Scientist: The surface this antibody Fv covers is a patch of strands and neighbouring loops on 50S ribosomal protein L24 from Flavobacteriales, mixing charged and hydrophobic side chains.

The target is: MSTIIIGNIHENIKCESFKDPETGRIRVRPLKGQGLPTNLLIECSSKERMAHLEGTKFITENVKVCKKTDGRVYLRAKDQKITKIM

The starting design is: VH: QVQLQQSGPRLVRPSQTLSLTCAISGDSITNEDFAWSWIRQSPSRGLEWLGRTHYYYRWSNDYAVSVKSRITVNPDTSRNQFTLQLNSVTPEDTALYYCARQDIVYLFLDIWGQGTLVTVSS VL: QSALTQPASVSGSPGQSITISCTGTSSDVRFLNLVSWYQQHPDKAPKVLLYEVSKRASGVSSRFSGSKSGNTASLTISGLQAEDQADYHCSSFTKSGTLVFGGGTKLTVL

Computed backbone of the complex, before any changes:
Amino acid sequence: MSTIIIGNIHENIKCESFKDPETGRIRVRPLKGQGLPTNLLIECSSKERMAHLEGTKFITENVKVCKKTDGRVYLRAKDQKITKIM
Amino acid sequence: QVQLQQSGPRLVRPSQTLSLTCAISGDSITNEDFAWSWIRQSPSRGLEWLGRTHYYYRWSNDYAVSVKSRITVNPDTSRNQFTLQLNSVTPEDTALYYCARQDIVYLFLDIWGQGTLVTVSS
Amino acid sequence: QSALTQPASVSGSPGQSITISCTGTSSDVRFLNLVSWYQQHPDKAPKVLLYEVSKRASGVSSRFSGSKSGNTASLTISGLQAEDQADYHCSSFTKSGTLVFGGGTKLTVL
């Protein structure tokens, strides 16, 4: 597994939508096998992820490793953009 | 080891439906890590991706714009195979047809069938 | 017309390096970051060599390398060998997520 460093950019990250069992909201997470923990959430366009069924696969141009003020690590999609691939 | 084995007629008359089958061994058609595609190859157009089917929560299909009005890709879970139907064929549909498995993470076609040359003529 | 343009043919001598280009439009940046390359010998199905521009598929020799610049992805074959004589195809994805191929390049080893 690749080292996760705040500020690093990871290119061409494939991801999937899923329903968060605790909140019921549609979230996006990276697919396995790309050197990123699959428990990190991807910040991206709400309109685009909600335009498709749960379980849709997307690709990002890249994601940046970010950290919230409360310390939680997340991934930010470039331009908030995800594009359906499956 | 995963293999894709194709079957179907090699000669189809114009205006009929081209129908091909791709049988999967060593993997499951419902394996969520892969999609199942049809590709064709001709001297005039080279390789041309036609469409795919993918199982994740539900079946989803995607088709190339050039054939979208005429194509169907159908999974058959009980036989672990998928079919191509291309309606209203013309001689321009003459090509070498391949089925292939597509990795959903890396997006390339990693396993291909042996190919079926289909001729569309009177 | 294909969204990905390749030269129809290239040639080289054993031991040399050759490069095959694959050019897309600038409006579809995803074409350039998702380019894959396939090798196809006569009467055989294509075999993936590279994906995501420069990553080698399992078992592929380090003689095959890839890069991109501007709107063009490139496959470079170093230390050219007779068995490299084949057709080479690039592929990428449209903005709608569908797969496209370039027109193919015939490599002749002289």

Colleague: Numbering runs sequentially along each chain, not by an antibody scheme. Every structure and binding outcome here is computed, and none is measured. Each design is built on, and compared with, the best so far, called the baseline.

Scientist: Light-chain Phe93, in CDR-L3, has no steady target contact. Is binding lost with F93Y?

Colleague: No, a gain is predicted, and this becomes the baseline. Tyr93 grazes the target's Ile85 and Met86, while heavy-chain His54 loses its packing against Met86. The added hydroxyl may help the ring reach that strand.

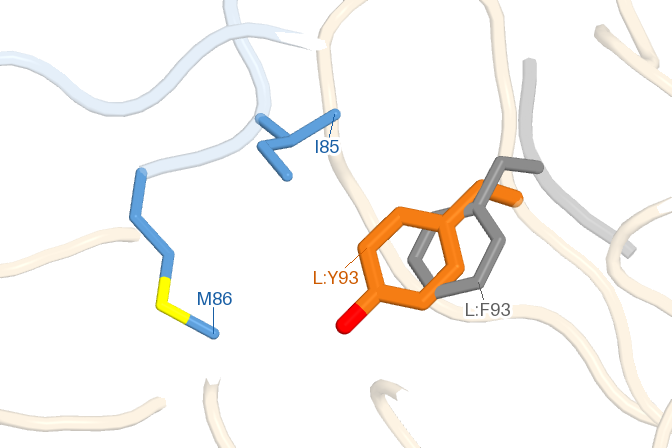
Light-chain F93Y beside target Ile85 and Met86, with the old side chain gray, the new one orange and target residues blue. Throughout, dashed lines are the polar contacts of just the one model drawn; only those that persist from model to model count as bonds in the text.

Scientist: Heavy-chain Tyr106, in CDR-H3, hydrogen-bonds to the backbone of target Gly33. Does Y106F improve on the baseline?

Colleague: Yes, predicted binding improves, and the mutation is kept. Phe106 loses that bond and only brushes target Lys14 and Gly33, so the contacts don't explain the gain. Perhaps the bond doesn't repay the cost of stripping water from the hydroxyl.

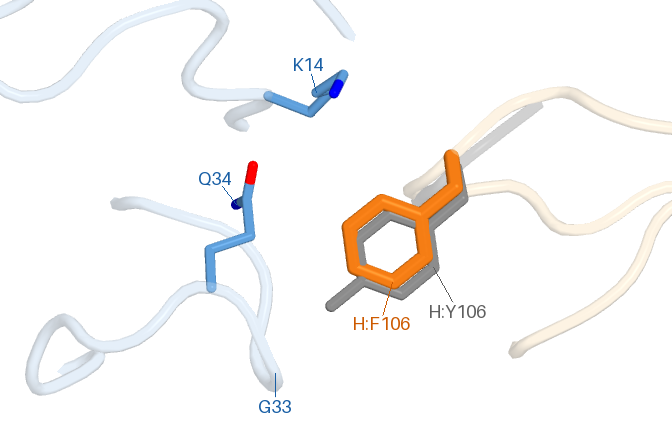
Heavy-chain Y106F with target Lys14, Gly33 and Gln34.

Scientist: In the light chain, Leu34 rests against target Ile59, Glu52 forms a salt bridge with target Lys14, and Tyr93 now lies against target Ile85. What's the outcome of L34H, E52L and Y93D together?

Colleague: A large predicted reduction, so the baseline stays. The complex can't be placed reliably, leaving the new contacts unknown. Removing a charge pair and putting polar groups beside isoleucines could both hurt, but this design can't separate them.

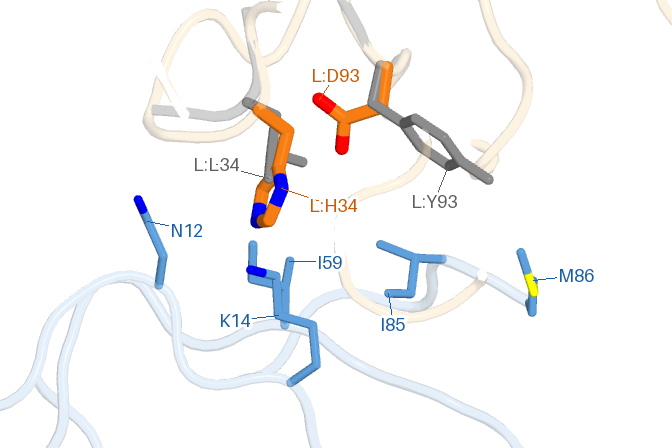
Light-chain L34H and Y93D, laid onto the earlier design's pose, with target Asn12, Lys14, Ile59, Ile85 and Met86.

Scientist: Light-chain E52D alone keeps the charge facing target Lys14 from CDR-L2. Does it give better affinity than the baseline?

Colleague: No, far poorer predicted affinity, and it is dropped. Again no dependable pose emerges. Aspartate is one carbon shorter, so my inference is that the salt bridge needs glutamate's reach as well as its charge.

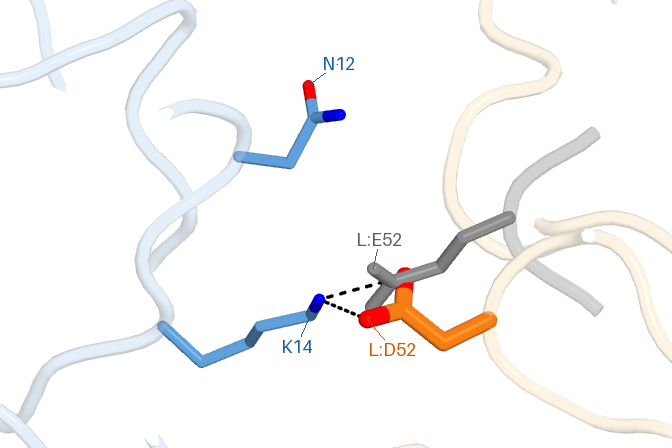
Light-chain E52D with target Asn12 and Lys14.

Scientist: Heavy-chain Val105, in CDR-H3, sits against target Leu31 and Gln34, and its backbone hydrogen-bonds to target Lys14. Is binding lost with V105L?

Colleague: No, it's predicted to be preserved, and the baseline keeps valine. Leucine lacks the backbone bond but covers target Leu31, Gly33 and Gln34, while heavy-chain Ile104 gains contact with target Lys57. Extra packing may offset the missing bond.

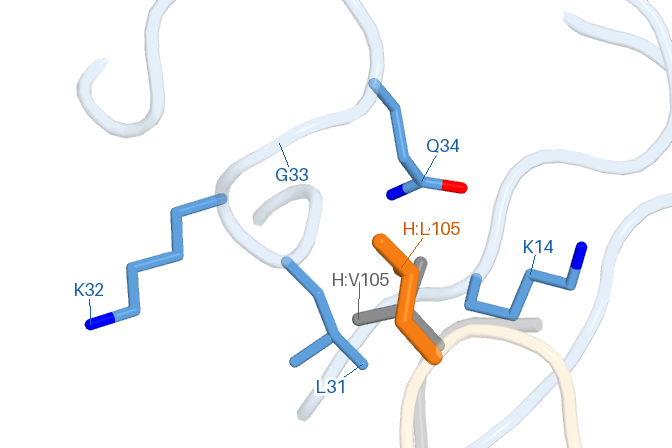
Heavy-chain V105L with target Lys14 and Leu31 through Gln34.

Scientist: Light-chain Y93F takes the hydroxyl back off the ring lying against target Ile85. Does this version bind better than the baseline?

Colleague: No, computed binding declines, so tyrosine stays. Phe93 holds no steady contact, although heavy-chain Leu107 picks up target Lys14. This again suggests that the hydroxyl helps seat the ring.

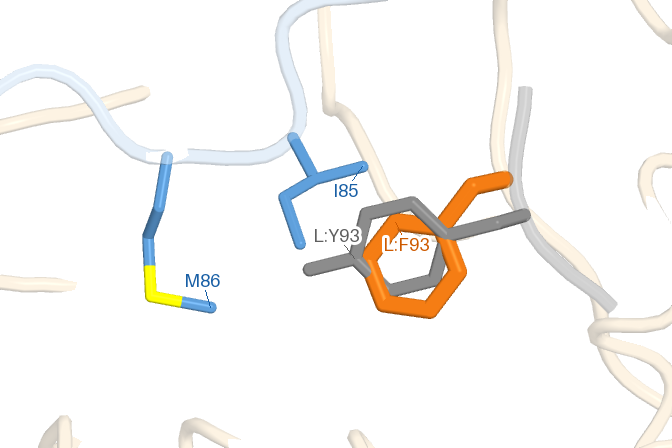
Light-chain Y93F with target Ile85 and Met86.

Scientist: Heavy-chain Tyr57, in CDR-H2, leans on target Gly55. What's the binding outcome of Y57L?

Colleague: A predicted improvement, which is carried forward. Leu57 lies against target Glu54 instead. A smaller, branched side chain may fit better where that loop meets the strand.

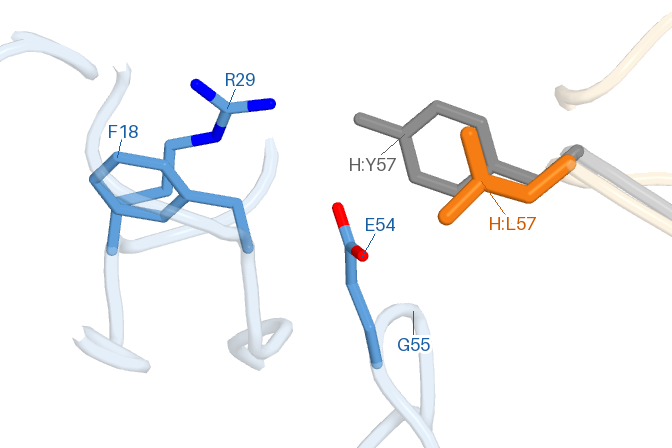
Heavy-chain Y57L with target Phe18, Arg29, Glu54 and Gly55.

Scientist: Heavy-chain His54 skims target Lys57 and Met86. Heavy-chain Arg58 lies along target Leu53 and hydrogen-bonds to the Glu54 backbone. Light-chain Val29 has no steady contact. Do heavy-chain H54Y and R58I with light-chain V29I give better affinity?

Colleague: No, far poorer modelled affinity, and none is kept. Tyr54 meets target Met86, Ile58 hardly reaches target Leu53, and Ile29 stays off the interface. Heavy-chain Ala35, Tyr56 and Asp62 lose their links to target Met86, Arg29 and Lys84, respectively. Losing the arginine may contribute, but it isn't isolated here.

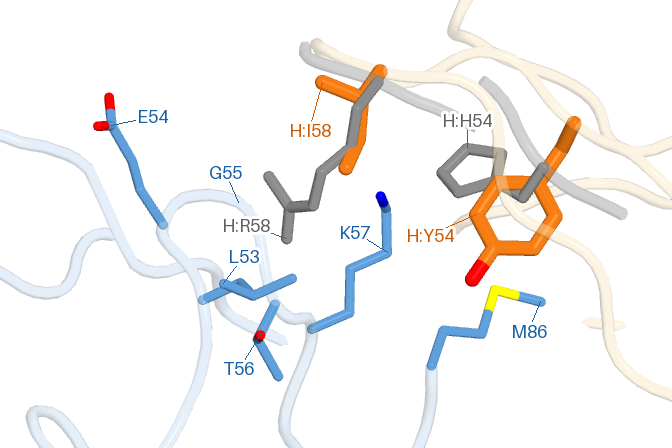
Heavy-chain R58I and H54Y with target Leu53 through Lys57 and Met86.

Scientist: Back to heavy-chain Val105, against target Leu31 and Gln34. Is binding lost with V105E?

Colleague: Yes, predicted binding falls sharply, so valine stays. Glutamate keeps the backbone bond to target Lys14 but loses the packing, and the pose shifts. Heavy-chain Asp33, Ala35 and Tyr56 lose interactions with target Lys32, Met86 and Glu16, respectively. Light-chain Lys95 gains a backbone bond to target Thr83, but heavy-chain Arg52 nears the like-charged target Lys84. Since leucine is tolerated, hydrophobic packing seems to matter more here than the bond to Lys14.

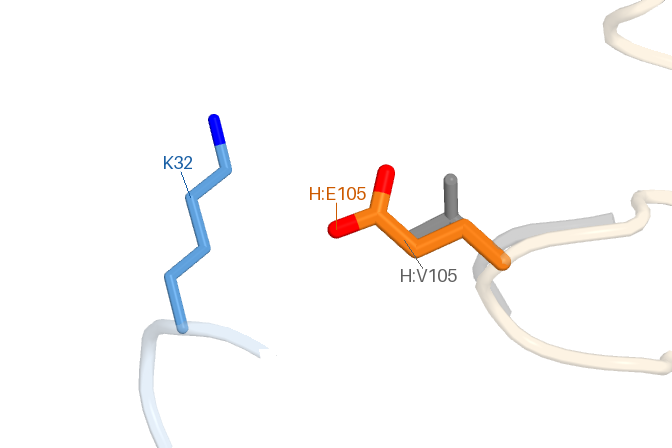
Heavy-chain V105E with target Lys32, the old binder laid onto the new pose.

Scientist: Light-chain Leu32, in CDR-L1, makes no lasting target contact. Does L32V improve binding over the baseline?

Colleague: No, predicted binding is on a par, and leucine remains. Valine doesn't engage the target either, which probably explains it.

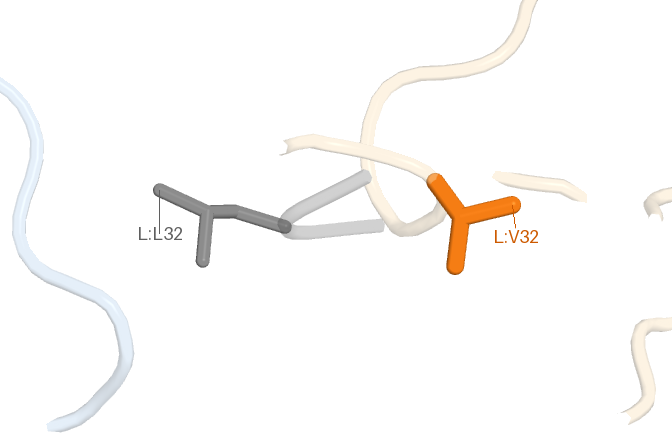
Light-chain L32V, the old binder laid onto the new pose, with no target residue close enough to draw.

Scientist: Heavy-chain Tyr56, in CDR-H2, hydrogen-bonds to target Glu16 and Arg29 and lies across Glu16, Gly55 and Lys57. What's the outcome of Y56K?

Colleague: A predicted reduction, so it is set aside. Lysine forms a salt bridge with target Glu16, but also sits near the target's Arg29 and Lys57. Repulsion and lost ring packing probably outweigh the new pair.

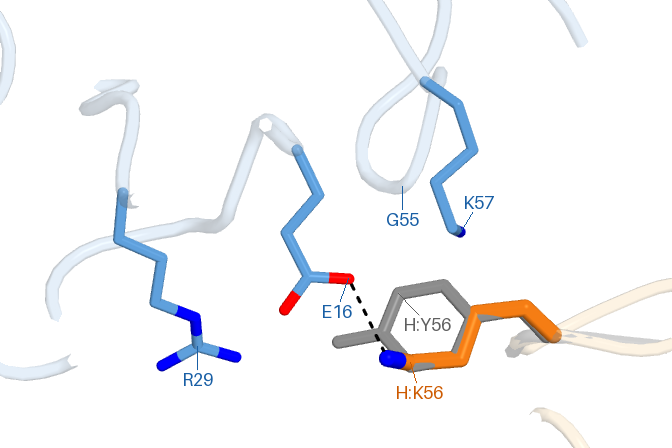
Heavy-chain Y56K with target Glu16, Arg29, Gly55 and Lys57.

Scientist: Heavy-chain Arg58, in CDR-H2, holds target Leu53 and the Glu54 backbone. Does R58S alone give better affinity?

Colleague: No, poorer computed affinity, and arginine stays. Serine has no steady contact, and is presumably too short to supply either the packing or the hydrogen bond.

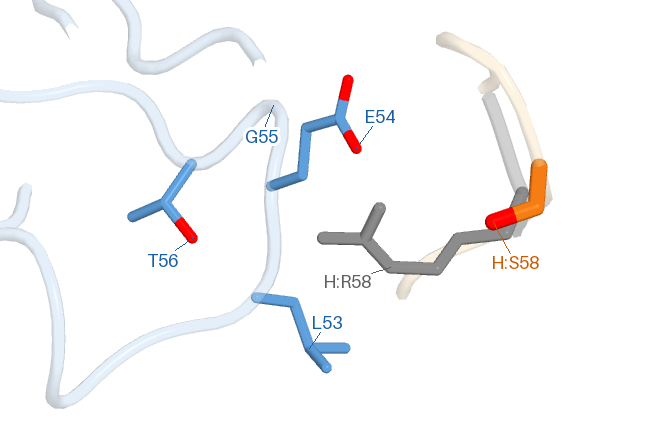
Heavy-chain R58S with target Leu53 through Thr56.

Scientist: Heavy-chain Asp33, in CDR-H1, forms a salt bridge with target Lys32. Is binding lost with D33T?

Colleague: No, it's preserved in the prediction, and the baseline is unchanged. Threonine lets go of the target, while heavy-chain Gln102 settles against target Met86. The bridge may be worth little, as is common when water competes for the charges.

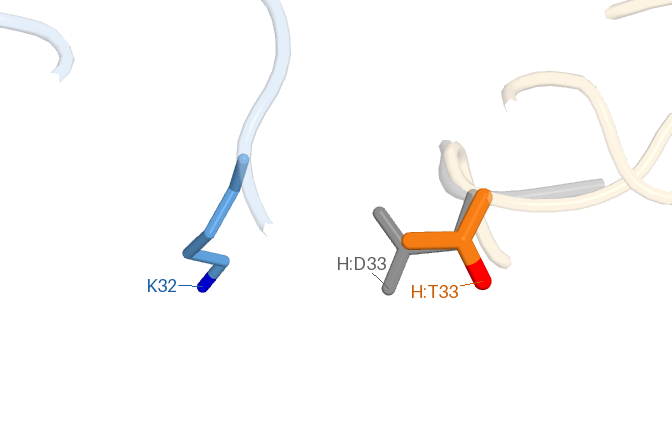
Heavy-chain D33T with target Lys32.

Scientist: Heavy-chain Leu57 rests on target Glu54, heavy-chain Gln102 grazes target Met86, and light-chain Phe31 has no steady contact. Do heavy-chain L57Y and Q102S with light-chain F31L improve binding?

Colleague: No, predicted binding declines steeply, and all are dropped. Tyr57 touches and hydrogen-bonds to target Glu54, Ser102 loses contact, and light-chain Leu31 brushes target Thr83. Heavy-chain Ile104 also reaches the target's Leu31. Undoing Y57L plausibly costs something despite the new bond, but each mutation's share is unknown.

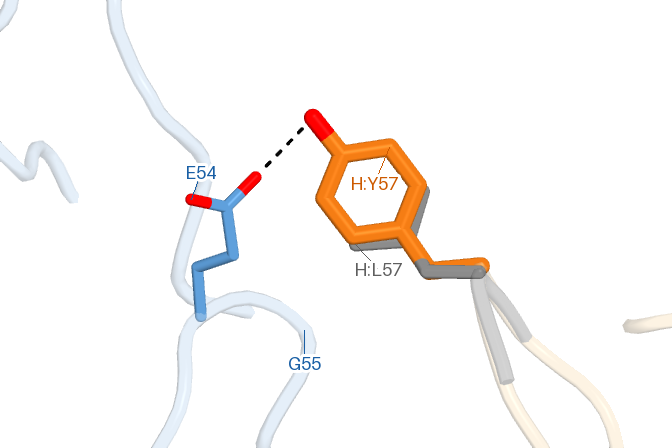
Heavy-chain L57Y with target Glu54 and Gly55.

Scientist: In the light chain, Arg30 skims target Ile59 and Thr83, Leu32 has no steady contact, and Gly97 in CDR-L3 skims target Lys84 and Ile85. What's the outcome of R30G, L32G and G97A?

Colleague: A predicted improvement, making this the baseline. Gly30 has no steady contact, Gly32 brushes target Asn12 and Ile59, and Ala97 presses against target Ile85, as light-chain Phe31 now does. Heavy-chain His54 and Phe106 gain packing against target Met86 and Lys14. Heavy-chain Ala35, Arg52 and Asp62 lose their links to target Met86, the Ile85 backbone and Lys84, respectively. Closer packing around Ile85 may outweigh those losses, though no single mutation can be credited.

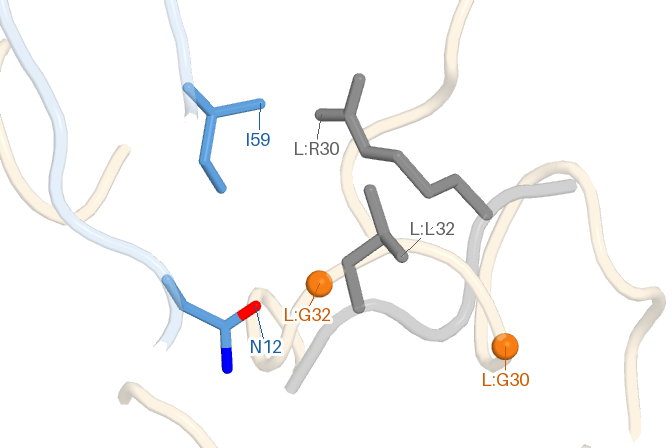
Light-chain R30G and L32G with target Asn12 and Ile59, the old binder laid onto the new pose.

Scientist: Heavy-chain Arg52 lies against target Met86, heavy-chain Arg58 still holds target Leu53 and Glu54, and light-chain Lys95 grazes target Lys84. Do heavy-chain R52M and R58V with light-chain K95N give better affinity?

Colleague: No, far poorer predicted affinity, so the baseline stands. Met52 still meets target Met86, Val58 scarcely reaches target Leu53, and Asn95 brushes target Thr83 and Lys84. Some earlier contacts return, but heavy-chain Tyr56 and Phe106 lose packing against target Glu16 and Lys14. Given R58S, losing Arg58 is a likely contributor.

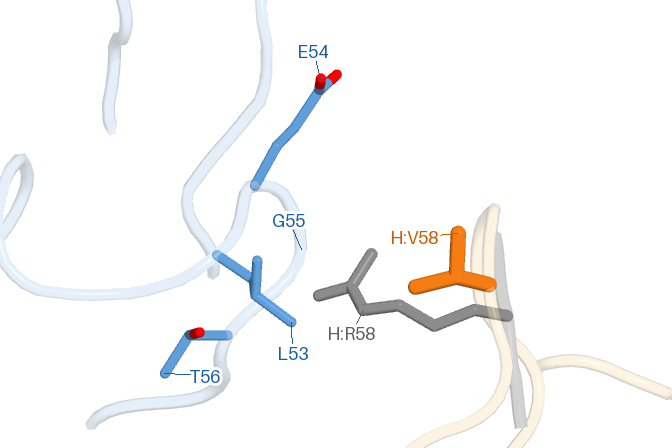
Heavy-chain R58V with target Leu53 through Thr56.

Scientist: Heavy-chain Tyr56 now covers target Glu16, Gly55 and Lys57 and hydrogen-bonds to Arg29. Is binding lost with Y56H?

Colleague: No, it's expected to hold, though tyrosine stays in the baseline. Histidine hydrogen-bonds to target Glu16 and rests on Gly55. A polar, mostly neutral ring seems to suit this mixed-charge patch better than lysine does.

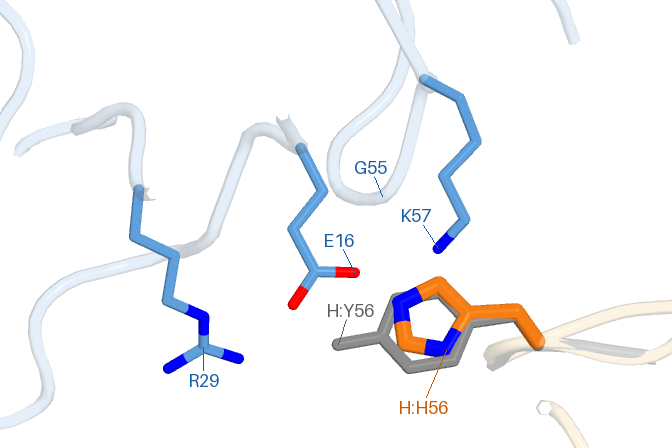
Heavy-chain Y56H with target Glu16, Arg29, Gly55 and Lys57.

Scientist: Heavy-chain Arg58 engages target Leu53 and Glu54, heavy-chain Ile104 touches target Met86, and light-chain Ala97 touches target Ile85. Do R58I, I104V and A97P at those positions improve on the baseline?

Colleague: No, modelled binding declines greatly, and none is kept. Val104 meets target Lys57 and Met86, and Pro97 keeps target Ile85, but Ile58 only grazes target Leu53. Heavy-chain Ala35 and Arg52 regain contacts, while heavy-chain Tyr56 loses packing against target Glu16. The missing arginine is again a suspect, although proline could also strain CDR-L3.

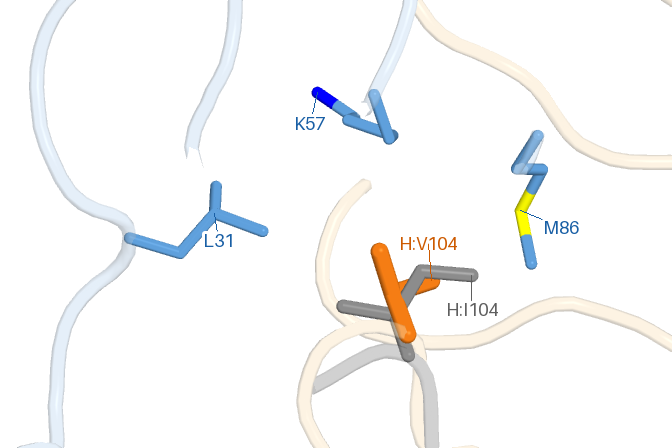
Heavy-chain I104V with target Leu31, Lys57 and Met86.

Scientist: Which design comes out best overall?

Colleague: The one carrying heavy-chain Y57L and Y106F with light-chain R30G, L32G, F93Y and G97A. Its predicted binding is far better than the start's, and its interface is modelled with confidence.

Its sequence is: VH: QVQLQQSGPRLVRPSQTLSLTCAISGDSITNEDFAWSWIRQSPSRGLEWLGRTHYYLRWSNDYAVSVKSRITVNPDTSRNQFTLQLNSVTPEDTALYYCARQDIVFLFLDIWGQGTLVTVSS VL: QSALTQPASVSGSPGQSITISCTGTSSDVGFGNLVSWYQQHPDKAPKVLLYEVSKRASGVSSRFSGSKSGNTASLTISGLQAEDQADYHCSSYTKSATLVFGGGTKLTVL

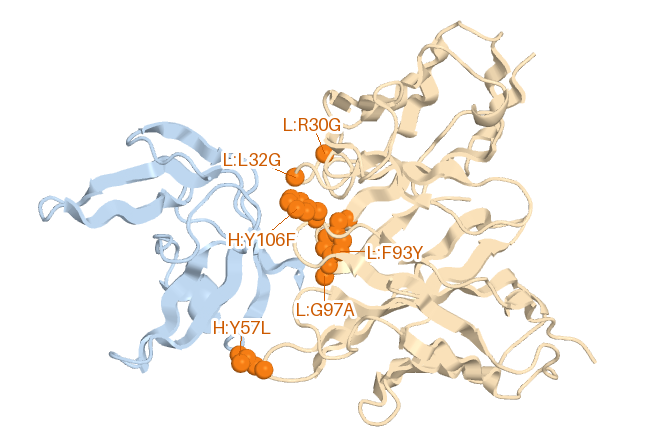
The whole final complex, with the target pale blue, the binder pale orange and side chains that differ from the start as orange spheres.

Scientist: So what does this target want from a binder?

Colleague: The predictions favor close packing around its Ile85 and Met86. Light-chain Phe31, Tyr93 and Ala97 surround Ile85, with the tyrosine also hydrogen-bonding to its backbone, while heavy-chain Arg52, His54 and Ile104 cover Met86. Glycines at light-chain 30 and 32 and alanine at 97 are supported only as a set.

They also favor long side chains where reach seems to count: light-chain Glu52 for target Lys14, and heavy-chain Arg58 for target Leu53 and the Glu54 backbone. Elsewhere in the heavy chain, they prefer tyrosine or histidine at 56, leucine at 57, valine or leucine at 105, and phenylalanine at 106. The salt bridge from heavy-chain Asp33 appears dispensable.

They argue against shortening light-chain Glu52 or heavy-chain Arg58, removing the hydroxyl from light-chain Tyr93, and placing lysine at heavy-chain 56 or glutamate at heavy-chain 105. On this surface, a new charge apparently has to suit all its neighbours and make up for the packing it replaces.